# Nanobody recognition of a proteinase inhibitor

The target is a proteinase inhibitor from Mesangiospermae: MESICEGKNSWPELVGEDGLAAAEIVEKENPNVNAIVLLVGTPVTRDFRCDRVWVWVNEDGIVVCTPIIT

The starting nanobody, numbered sequentially along its chain, is: QVQLVETGGGLVQPGGSLKLSCAASGSSFSISRMGWYRQAPGKQRELVATMLSNGRSYSEDSVKGRFTISRDNAKNTVYLQMNSLKPEDTAVYYCNAQYEDEDGTRYWGQGTQVTVSS

Computed backbone of the complex, before any changes:
Amino acid sequence: MESICEGKNSWPELVGEDGLAAAEIVEKENPNVNAIVLLVGTPVTRDFRCDRVWVWVNEDGIVVCTPIIT
Amino acid sequence: QVQLVETGGGLVQPGGSLKLSCAASGSSFSISRMGWYRQAPGKQRELVATMLSNGRSYSEDSVKGRFTISRDNAKNTVYLQMNSLKPEDTAVYYCNAQYEDEDGTRYWGQGTQVTVSS
């Protein structure tokens, strides 16, 4: 399904990177989104938003899932 | 309403030091990420350093070893200790805070000028 959101919507290349560095890249490459760094397993809302990207990290702060607009 | 107030800018000689402060107010939500960005004339705003509430931080390569970010979570305040300042560090420095309000809303301060010149 094509995204209805403007700009880049997926960052598979950031898996394995530092979560804060990844959040900055996401926000730089798509200025319309807020990147939110969260530990894997943190409860989140199930709504869809074009202005939000979850950056899921492990306990070492390393990205473990592709950041995507959801 | 959320407000971010930066202080501590000024004119300093090369090799000198400054400490910036930014206090955030106006929301009952916690702040997840606070950071410092800068914009020199004719350039795009760039990240300087950012820090999560748990103390994890990230700094741009050009300032690593010279600038240190820190936070006082009880005061919703972020600091930037700038040492070994260079003329290239001249810019308006902006504070940014991201709240834990499910939207990840980011708020910006008005900026404080840092000028490094002999």
């Amino acid at each position: 399904m094509e995204s209805i959101c403007e700009g880049k919507n997926s960052w598979p290349e950031l898996v394995g990177e530092d979560g804060l560095a990844a959040a900055e890249i996401v926000e730089k490459e798509n200025p319309n989104v807020n990147a939110i760094v969260l530990l894997v397993g943190t409860p989140v809302t199930r709504d869809f938003r074009c202005d939000r990207v979850w950056v899921w990290v492990n306990e070492d702060g390393i990205v473990v899932c592709t950041p995507i607009i959801t | 309403q959320v407000q971010l107030v930066e202080t501590g800018g000024g004119l300093v000689q090369p090799g000198g030091s400054l400490k910036l402060s930014c206090a955030a107010s106006g929301s009952s939500f916690s702040i997840s990420r606070m950071g410092w960005y800068r914009q020199a004339p004719g350039k795009q705003r760039e990240l300087v350093a950012t820090m999560l509430s748990n103390g994890r931080s990230y700094s741009e390569d050009s300032v690593k070893g010279r600038f240190t970010i820190s936070r006082d979570n009880a005061k919703n305040t972020v600091y930037l200790q700038m040492n070994s300042l260079k003329p290239e560090d001249t810019a308006v420095y902006y504070c940014n805070a991201q709240y834990e309000d499910e939207d990840g809303t980011r708020y910006w301060g008005q900026g404080t000028q840092v000028t490094v010149s002999s």

All structures here are modeled, so every effect on binding is a prediction, not a measurement.

## Trial 1: R33T/S57T

The binder edits R33T/S57T are expected to reduce affinity sharply relative to the starting design, which is the first reference. In CDR1, R33 forms salt bridges with the target's helix residues E24 and E27, packs against its L20 and hydrogen-bonds to its A35 backbone. S57, in CDR2, only grazes target L20. The variant cannot be placed reliably. Threonine lacks arginine's reach and charge, a plausible cause, though the edits are not tested separately. Both are discarded.

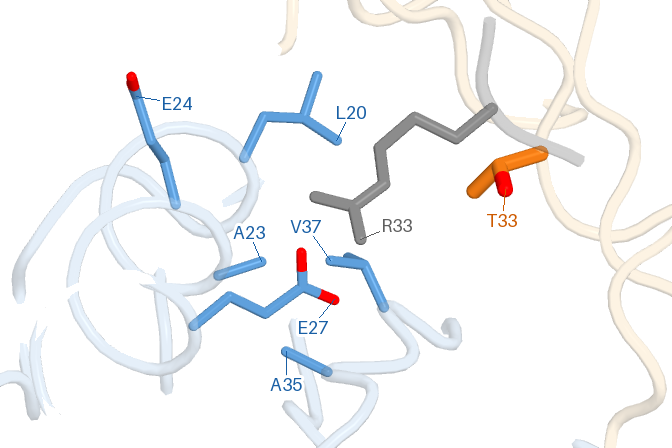
R33T near target L20, E24, E27 and A35, with the old side chain gray, the new one orange and target residues blue. In every panel, a dashed line is a polar contact in that particular model; the text counts only contacts that most of the models share.

## Trial 2: T50P

T50P, in CDR2, is also expected to reduce affinity greatly. T50 rests against target L20, whereas the proline variant has no dependable binding geometry. Proline removes both a hydroxyl and the backbone NH, and may distort the strand that supports this part of the binding surface.

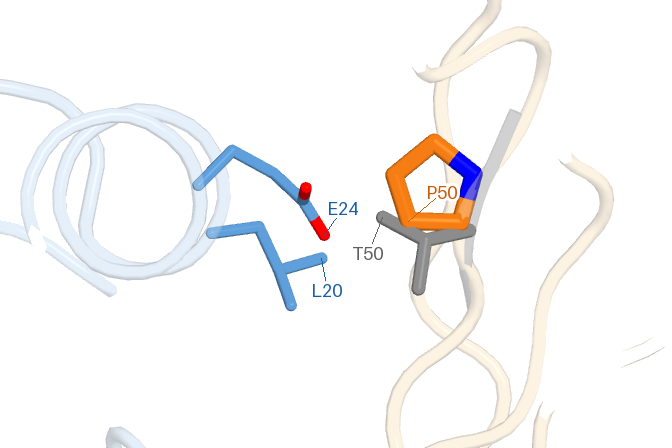
T50P laid onto the reference pose, beside target L20 and E24.

## Trial 3: L52Y

With L52Y, a large reduction in affinity is expected. The binder's CDR2 leucine lies against target L20 and V37, an aliphatic patch spanning helix and strand. With tyrosine, the model finds no convincing arrangement. A larger, rigid ring with a polar tip probably fits this patch poorly.

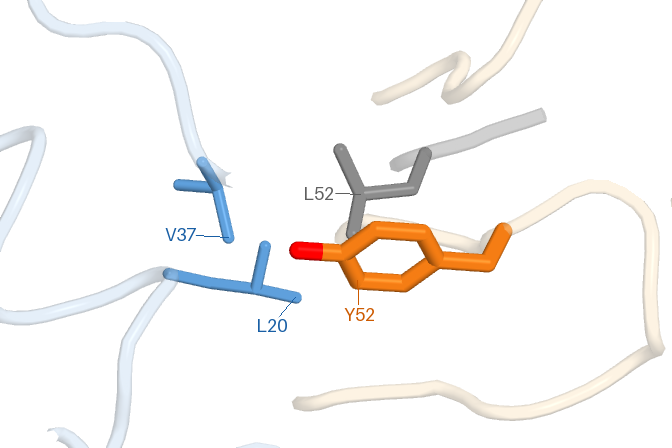
L52Y beside target L20 and V37.

## Trial 4: G104E/T105F

The CDR3 pair G104E/T105F is expected to reduce affinity substantially. G104 hydrogen-bonds through its backbone to target N34, which T105 only brushes. The variant's placement is uncertain, so no new contacts can be assigned. Either a poorly accommodated carboxylate or the added ring could be responsible.

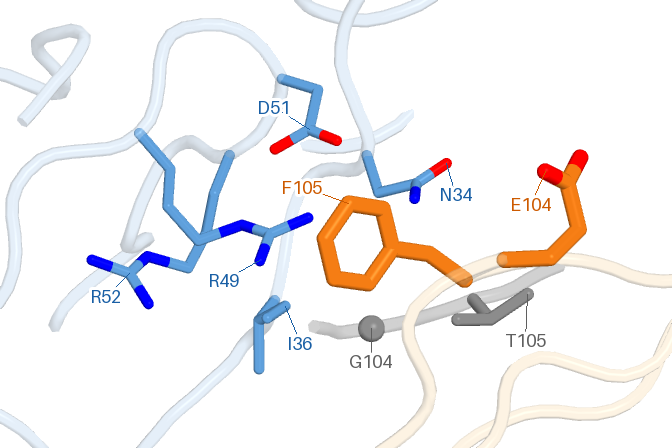
G104E/T105F laid onto the reference pose, near target N34, I36, R49, D51 and R52.

## Trial 5: Y58I/R106F

For Y58I/R106F, the expected effect is a steep reduction in affinity. Y58, in CDR2, covers target L20 and A21. R106, in CDR3, packs and forms a salt bridge with target E27, and hydrogen-bonds to the target's N34 and V33 backbone. No trustworthy complex emerges for the variant. Phenylalanine cannot supply those polar interactions, although the edit at 58 may also contribute.

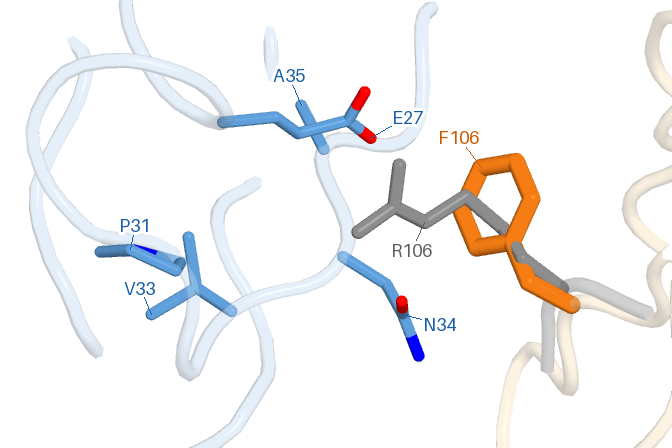
R106F laid onto the reference pose, near target E27, V33 and N34.

## Trial 6: Q98K

Q98K, in CDR3, is expected to reduce affinity. Lysine keeps glutamine's hydrogen bond to the target's A35 backbone and adds a salt bridge to E27 and a hydrogen bond to N34, while binder Y58 picks up target D18. However, binder L52 loses its packing on target V37, D103 its packing on target R49, and G104 its backbone bond to N34. The local gains apparently fail to repay these losses, and a further cation may be unwelcome where R33 and R106 already serve E27.

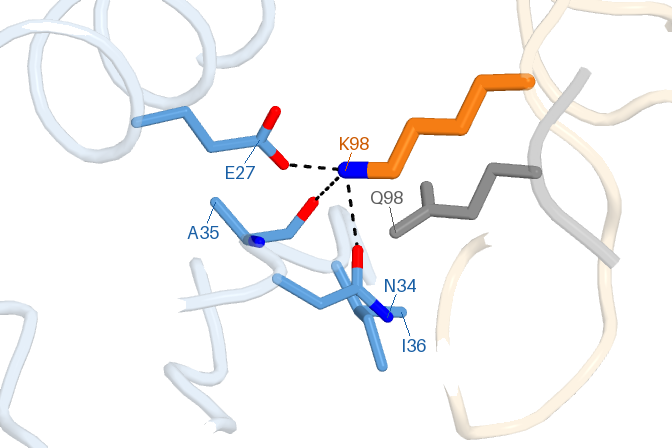
Q98K among target E27, N34, A35 and I36.

## Trial 7: R33V/L52M

Together, R33V/L52M are expected to reduce affinity heavily, and the variant's orientation on the target is unresolved. Valine cannot replace the salt bridges from R33 to target E24 and E27. Methionine keeps position 52 hydrophobic, as would suit target L20 and V37, but its own effect cannot be read from this pair.

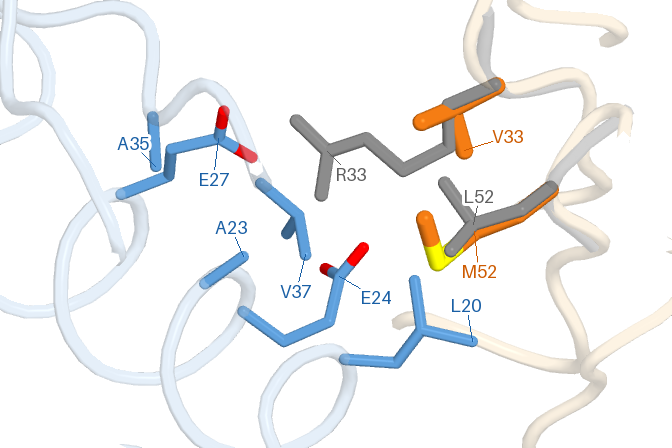
R33V/L52M laid onto the reference pose, near target L20, E24, E27 and V37.

## Trial 8: R56A/R106N

A major reduction in affinity is expected from R56A/R106N. In CDR2, R56 lies along target D60 and G61 and hydrogen-bonds to the D60 backbone, while R106 pairs with target E27. The variant has no well-defined pose. Both edits shorten a side chain and remove positive charge facing an acidic surface, so either could matter.

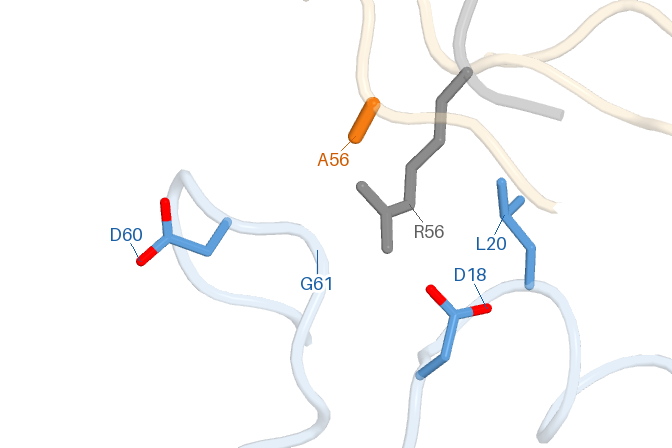
R56A near target D18, L20, D60 and G61.

## Trial 9: R56N

On its own, R56N is expected to reduce affinity. Asparagine preserves the hydrogen bond to the target's D60 backbone but gives up the packing on D60 and G61. Elsewhere, binder R106 loses its packing on target E27 and its hydrogen bonds to V33 and N34. The bond to D60 thus seems insufficient without arginine's length or charge.

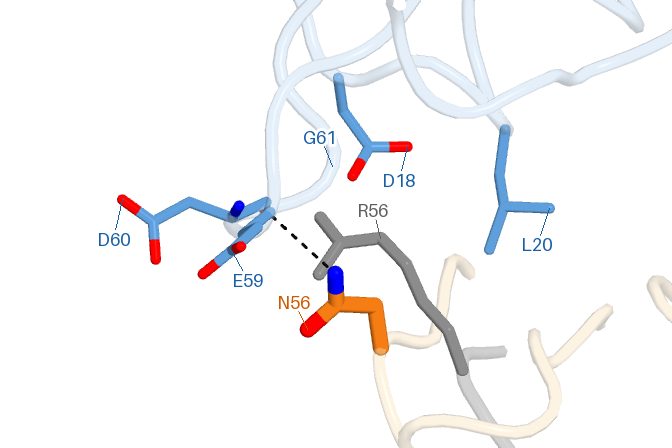
R56N near target E59, D60 and G61.

## Trial 10: R33Q/L52F

R33Q/L52F is expected to reduce affinity by a wide margin, with no credible docking of the variant. Glutamine can donate hydrogen bonds but cannot form arginine's salt bridges to target E24 and E27. Phenylalanine may crowd target L20 and V37, as suspected for tyrosine. The shares of the two edits are unknown, and the starting design remains the reference.

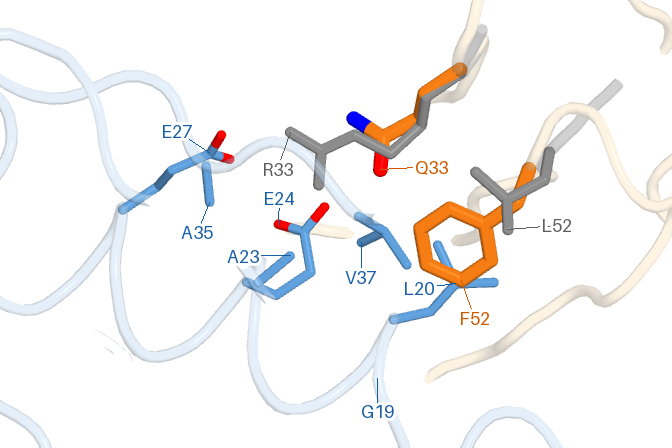
R33Q/L52F laid onto the reference pose, near target L20, E24, E27 and V37.

## Trial 11: S57F/G104Y

The pair S57F/G104Y is expected to enhance affinity greatly. Y104 keeps the backbone hydrogen bond to target N34 and lays its ring against target I36, L38 and W54, a hydrophobic strand surface that glycine has no side chain to reach. F57, like the serine before it, only skims target L20.

Binder Q98 gains a hydrogen bond to N34 as D103 loses its backbone bond there. Binder R33 also loses its packing on L20, and framework Y37 its hydrogen bond to target E24. Burial of the new ring at 104 is the likeliest source of the gain, but neither edit is isolated. Both are carried forward in the new reference.

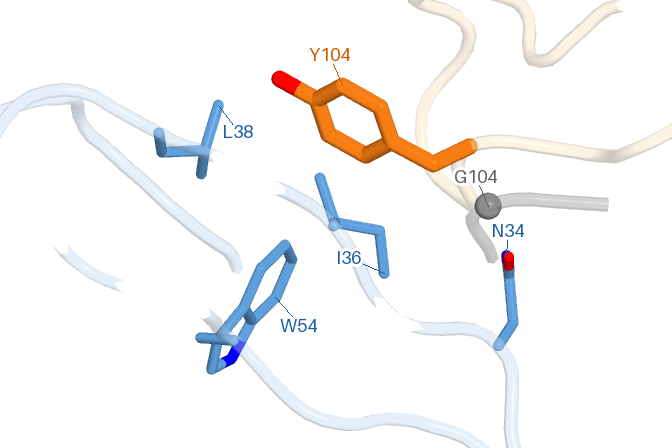
G104Y with target N34, I36, L38 and W54.

## Trial 12: R33E

R33E is expected to reduce affinity drastically. In the new reference, R33 forms a salt bridge with target E27 and hydrogen-bonds to the A35 backbone. The glutamate variant has no reliable pose. Its carboxylate cannot donate that hydrogen bond and would probably be repelled by the acidic helix. This single edit shows that position 33 matters in its own right.

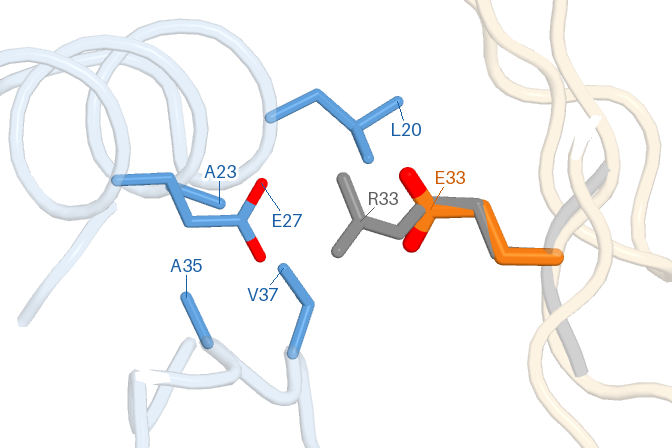
R33E laid onto the reference pose, near target L20, E27 and A35.

## Trial 13: Y58N

Y58N is expected to enhance affinity. Asparagine still packs against target L20 and A21, so that contact does not require a ring. Binder R33 regains its packing on L20 and its salt bridge to E24, and Y37 its hydrogen bond to E24, while T50 loses its packing on L20 and R56 its packing on target G61. The smaller side chain may let the binder settle better against the helix. Y58N joins the reference.

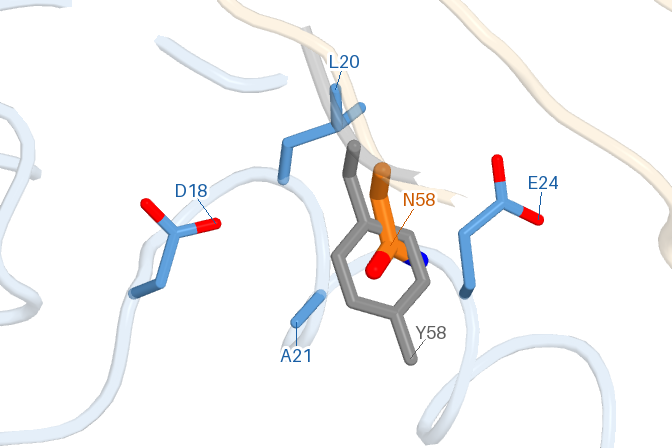
Y58N beside target D18, L20, A21 and E24.

## Trial 14: R56N

In this background, R56N is expected to reduce affinity severely. The hydrogen bond to the target's D60 backbone now disappears, leaving asparagine in marginal contact with target L20 and G61. Binder Y37 gains packing on target E24, but T50 loses its hydrogen bond to E24 and R106 its bond to target N34. The penalty is larger than in trial 9, suggesting that the cost of an edit depends on the surrounding residues.

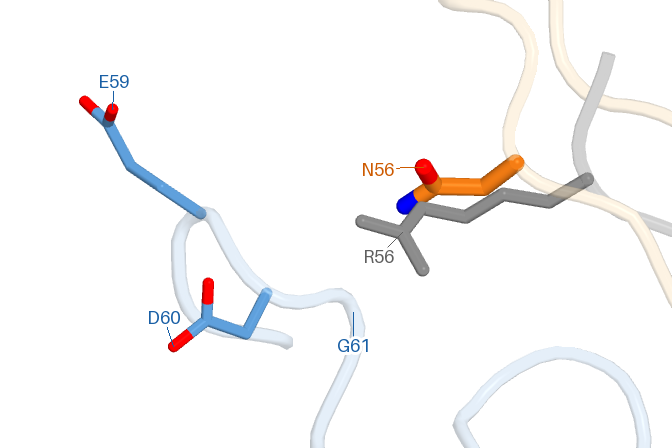
R56N beside target E59, D60 and G61.

## Trial 15: L52Y/F57T

Combining L52Y/F57T is expected to reduce affinity strongly, and the model cannot seat the variant with confidence. L52 packs against target L20 and V37, whereas F57 is peripheral. The large penalty for tyrosine alone in trial 3 could account for this result, which therefore says little about position 57.

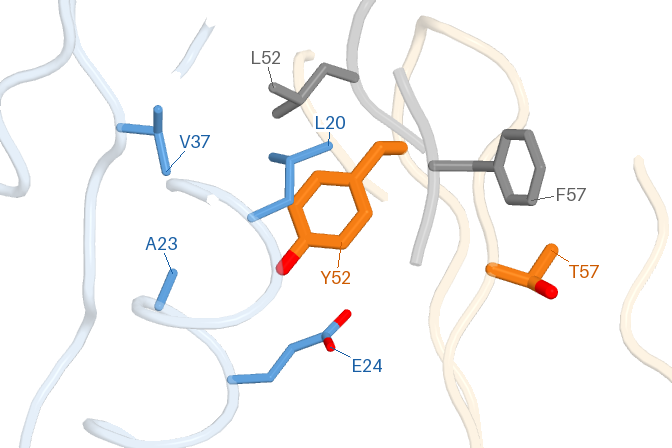
L52Y/F57T near target L20, A23, E24 and V37.

## Trial 16: R56S

For R56S, the expectation is a large reduction in affinity. Serine loses the bond to the target's D60 backbone and has only glancing contact with L20. Target E24 also loses its salt bridge with binder R33 and its hydrogen bond with Y37, and R106 lets go of target N34. As with asparagine, the losses spread, which suggests that arginine at 56 steadies the whole interface.

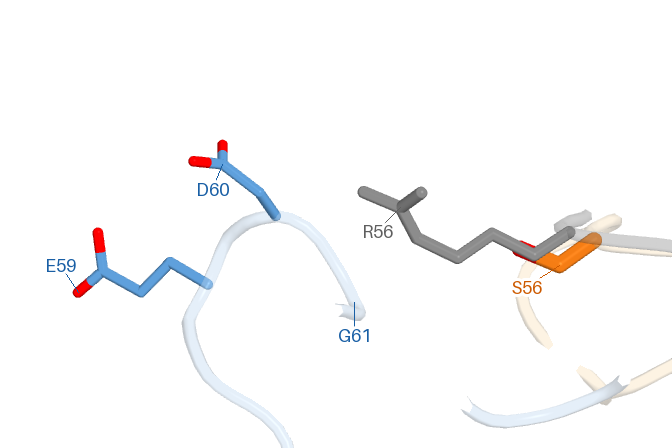
R56S beside target E59, D60 and G61.

## Trial 17: R33E/Y104F

R33E/Y104F is expected to reduce affinity steeply. The binder shifts, and E33 touches target L20 without arginine's salt bridges or its bond to A35. F104 still covers target I36, L38 and W54 and reaches T42 and V44, but loses the backbone bond to N34.

Binder N54 now meets target L39 and the E59 backbone, and T50 packs on L20. Meanwhile, Y37 and T50 lose their hydrogen bonds to target E24, and N58 leaves A21. Since R33E alone carries a large penalty, the value of the tyrosine hydroxyl remains open.

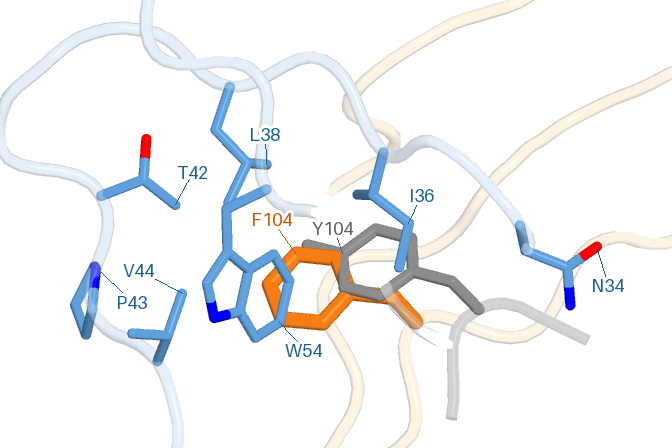
Y104F among target N34, I36, L38, T42, V44 and W54.

## Trial 18: R33G/T50D

From R33G/T50D, a very large reduction in affinity is expected, and no clear binding mode is found. In the reference, both residues engage target E24, R33 through a salt bridge and T50 through packing and a hydrogen bond. Glycine removes the positive partner while aspartate brings a negative charge close by. Either or both could explain the result.

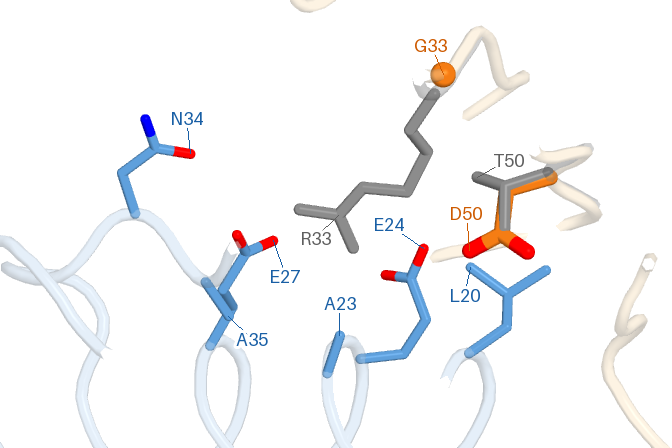
R33G/T50D laid onto the reference pose, near target L20, E24, E27 and A35.

## Trial 19: R106I

The single edit R106I is expected to reduce affinity greatly. R106 forms a salt bridge with target E27 and both packs against and hydrogen-bonds to N34. The isoleucine variant cannot be positioned with any certainty. A branched hydrocarbon offers neither charge nor donors, so this site appears to need arginine's polar end. The reference is unchanged.

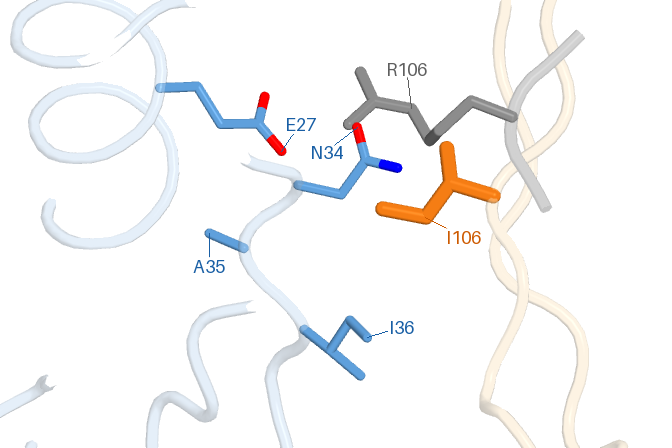
R106I near target E27, N34, A35 and I36.

## The resulting design

The best design is the reference from trial 13, carrying S57F/Y58N/G104Y. Its interface is modeled with confidence, and its predicted affinity is far higher than that of the starting nanobody.

Its sequence is: QVQLVETGGGLVQPGGSLKLSCAASGSSFSISRMGWYRQAPGKQRELVATMLSNGRFNSEDSVKGRFTISRDNAKNTVYLQMNSLKPEDTAVYYCNAQYEDEDYTRYWGQGTQVTVSS

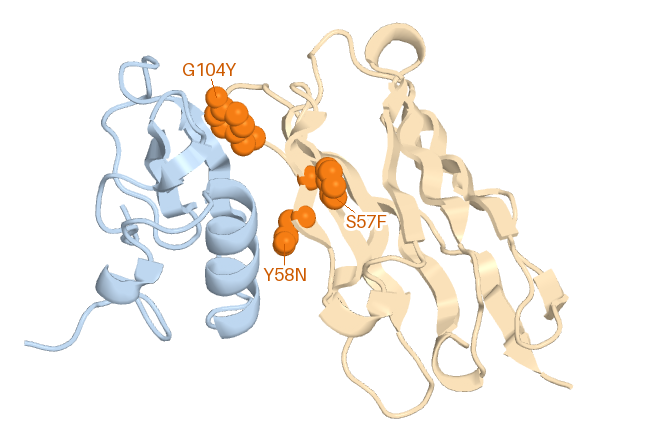
The final complex, with the target pale blue, the binder pale orange and side chains that differ from the start as orange spheres.

## What this target wants from a binder

The predictions favor long, positive side chains facing the target's acidic sites. Binder R33 pairs with target E24 and E27, R106 engages E27 and N34, and R56 reaches the D60 backbone. Around them, binder Y37 and T50 hydrogen-bond to E24, Q98 bonds to target N34 and A35, and D103 pairs with target R49.

The favored hydrophobic contacts differ in size. Leucine at binder position 52 suits target L20 and V37, and the compact asparagine is preferred over tyrosine at 58, beside L20 and A21. The target's I36, L38 and W54 accommodate an aromatic ring at binder position 104, although the predicted gain from tyrosine is seen only together with F57.

The models argue against shortening, neutralizing or reversing the charge of the three arginines, and against proline at 50 or tyrosine at 52. They also disfavor lysine at 98, where a new salt bridge comes at the expense of contacts elsewhere.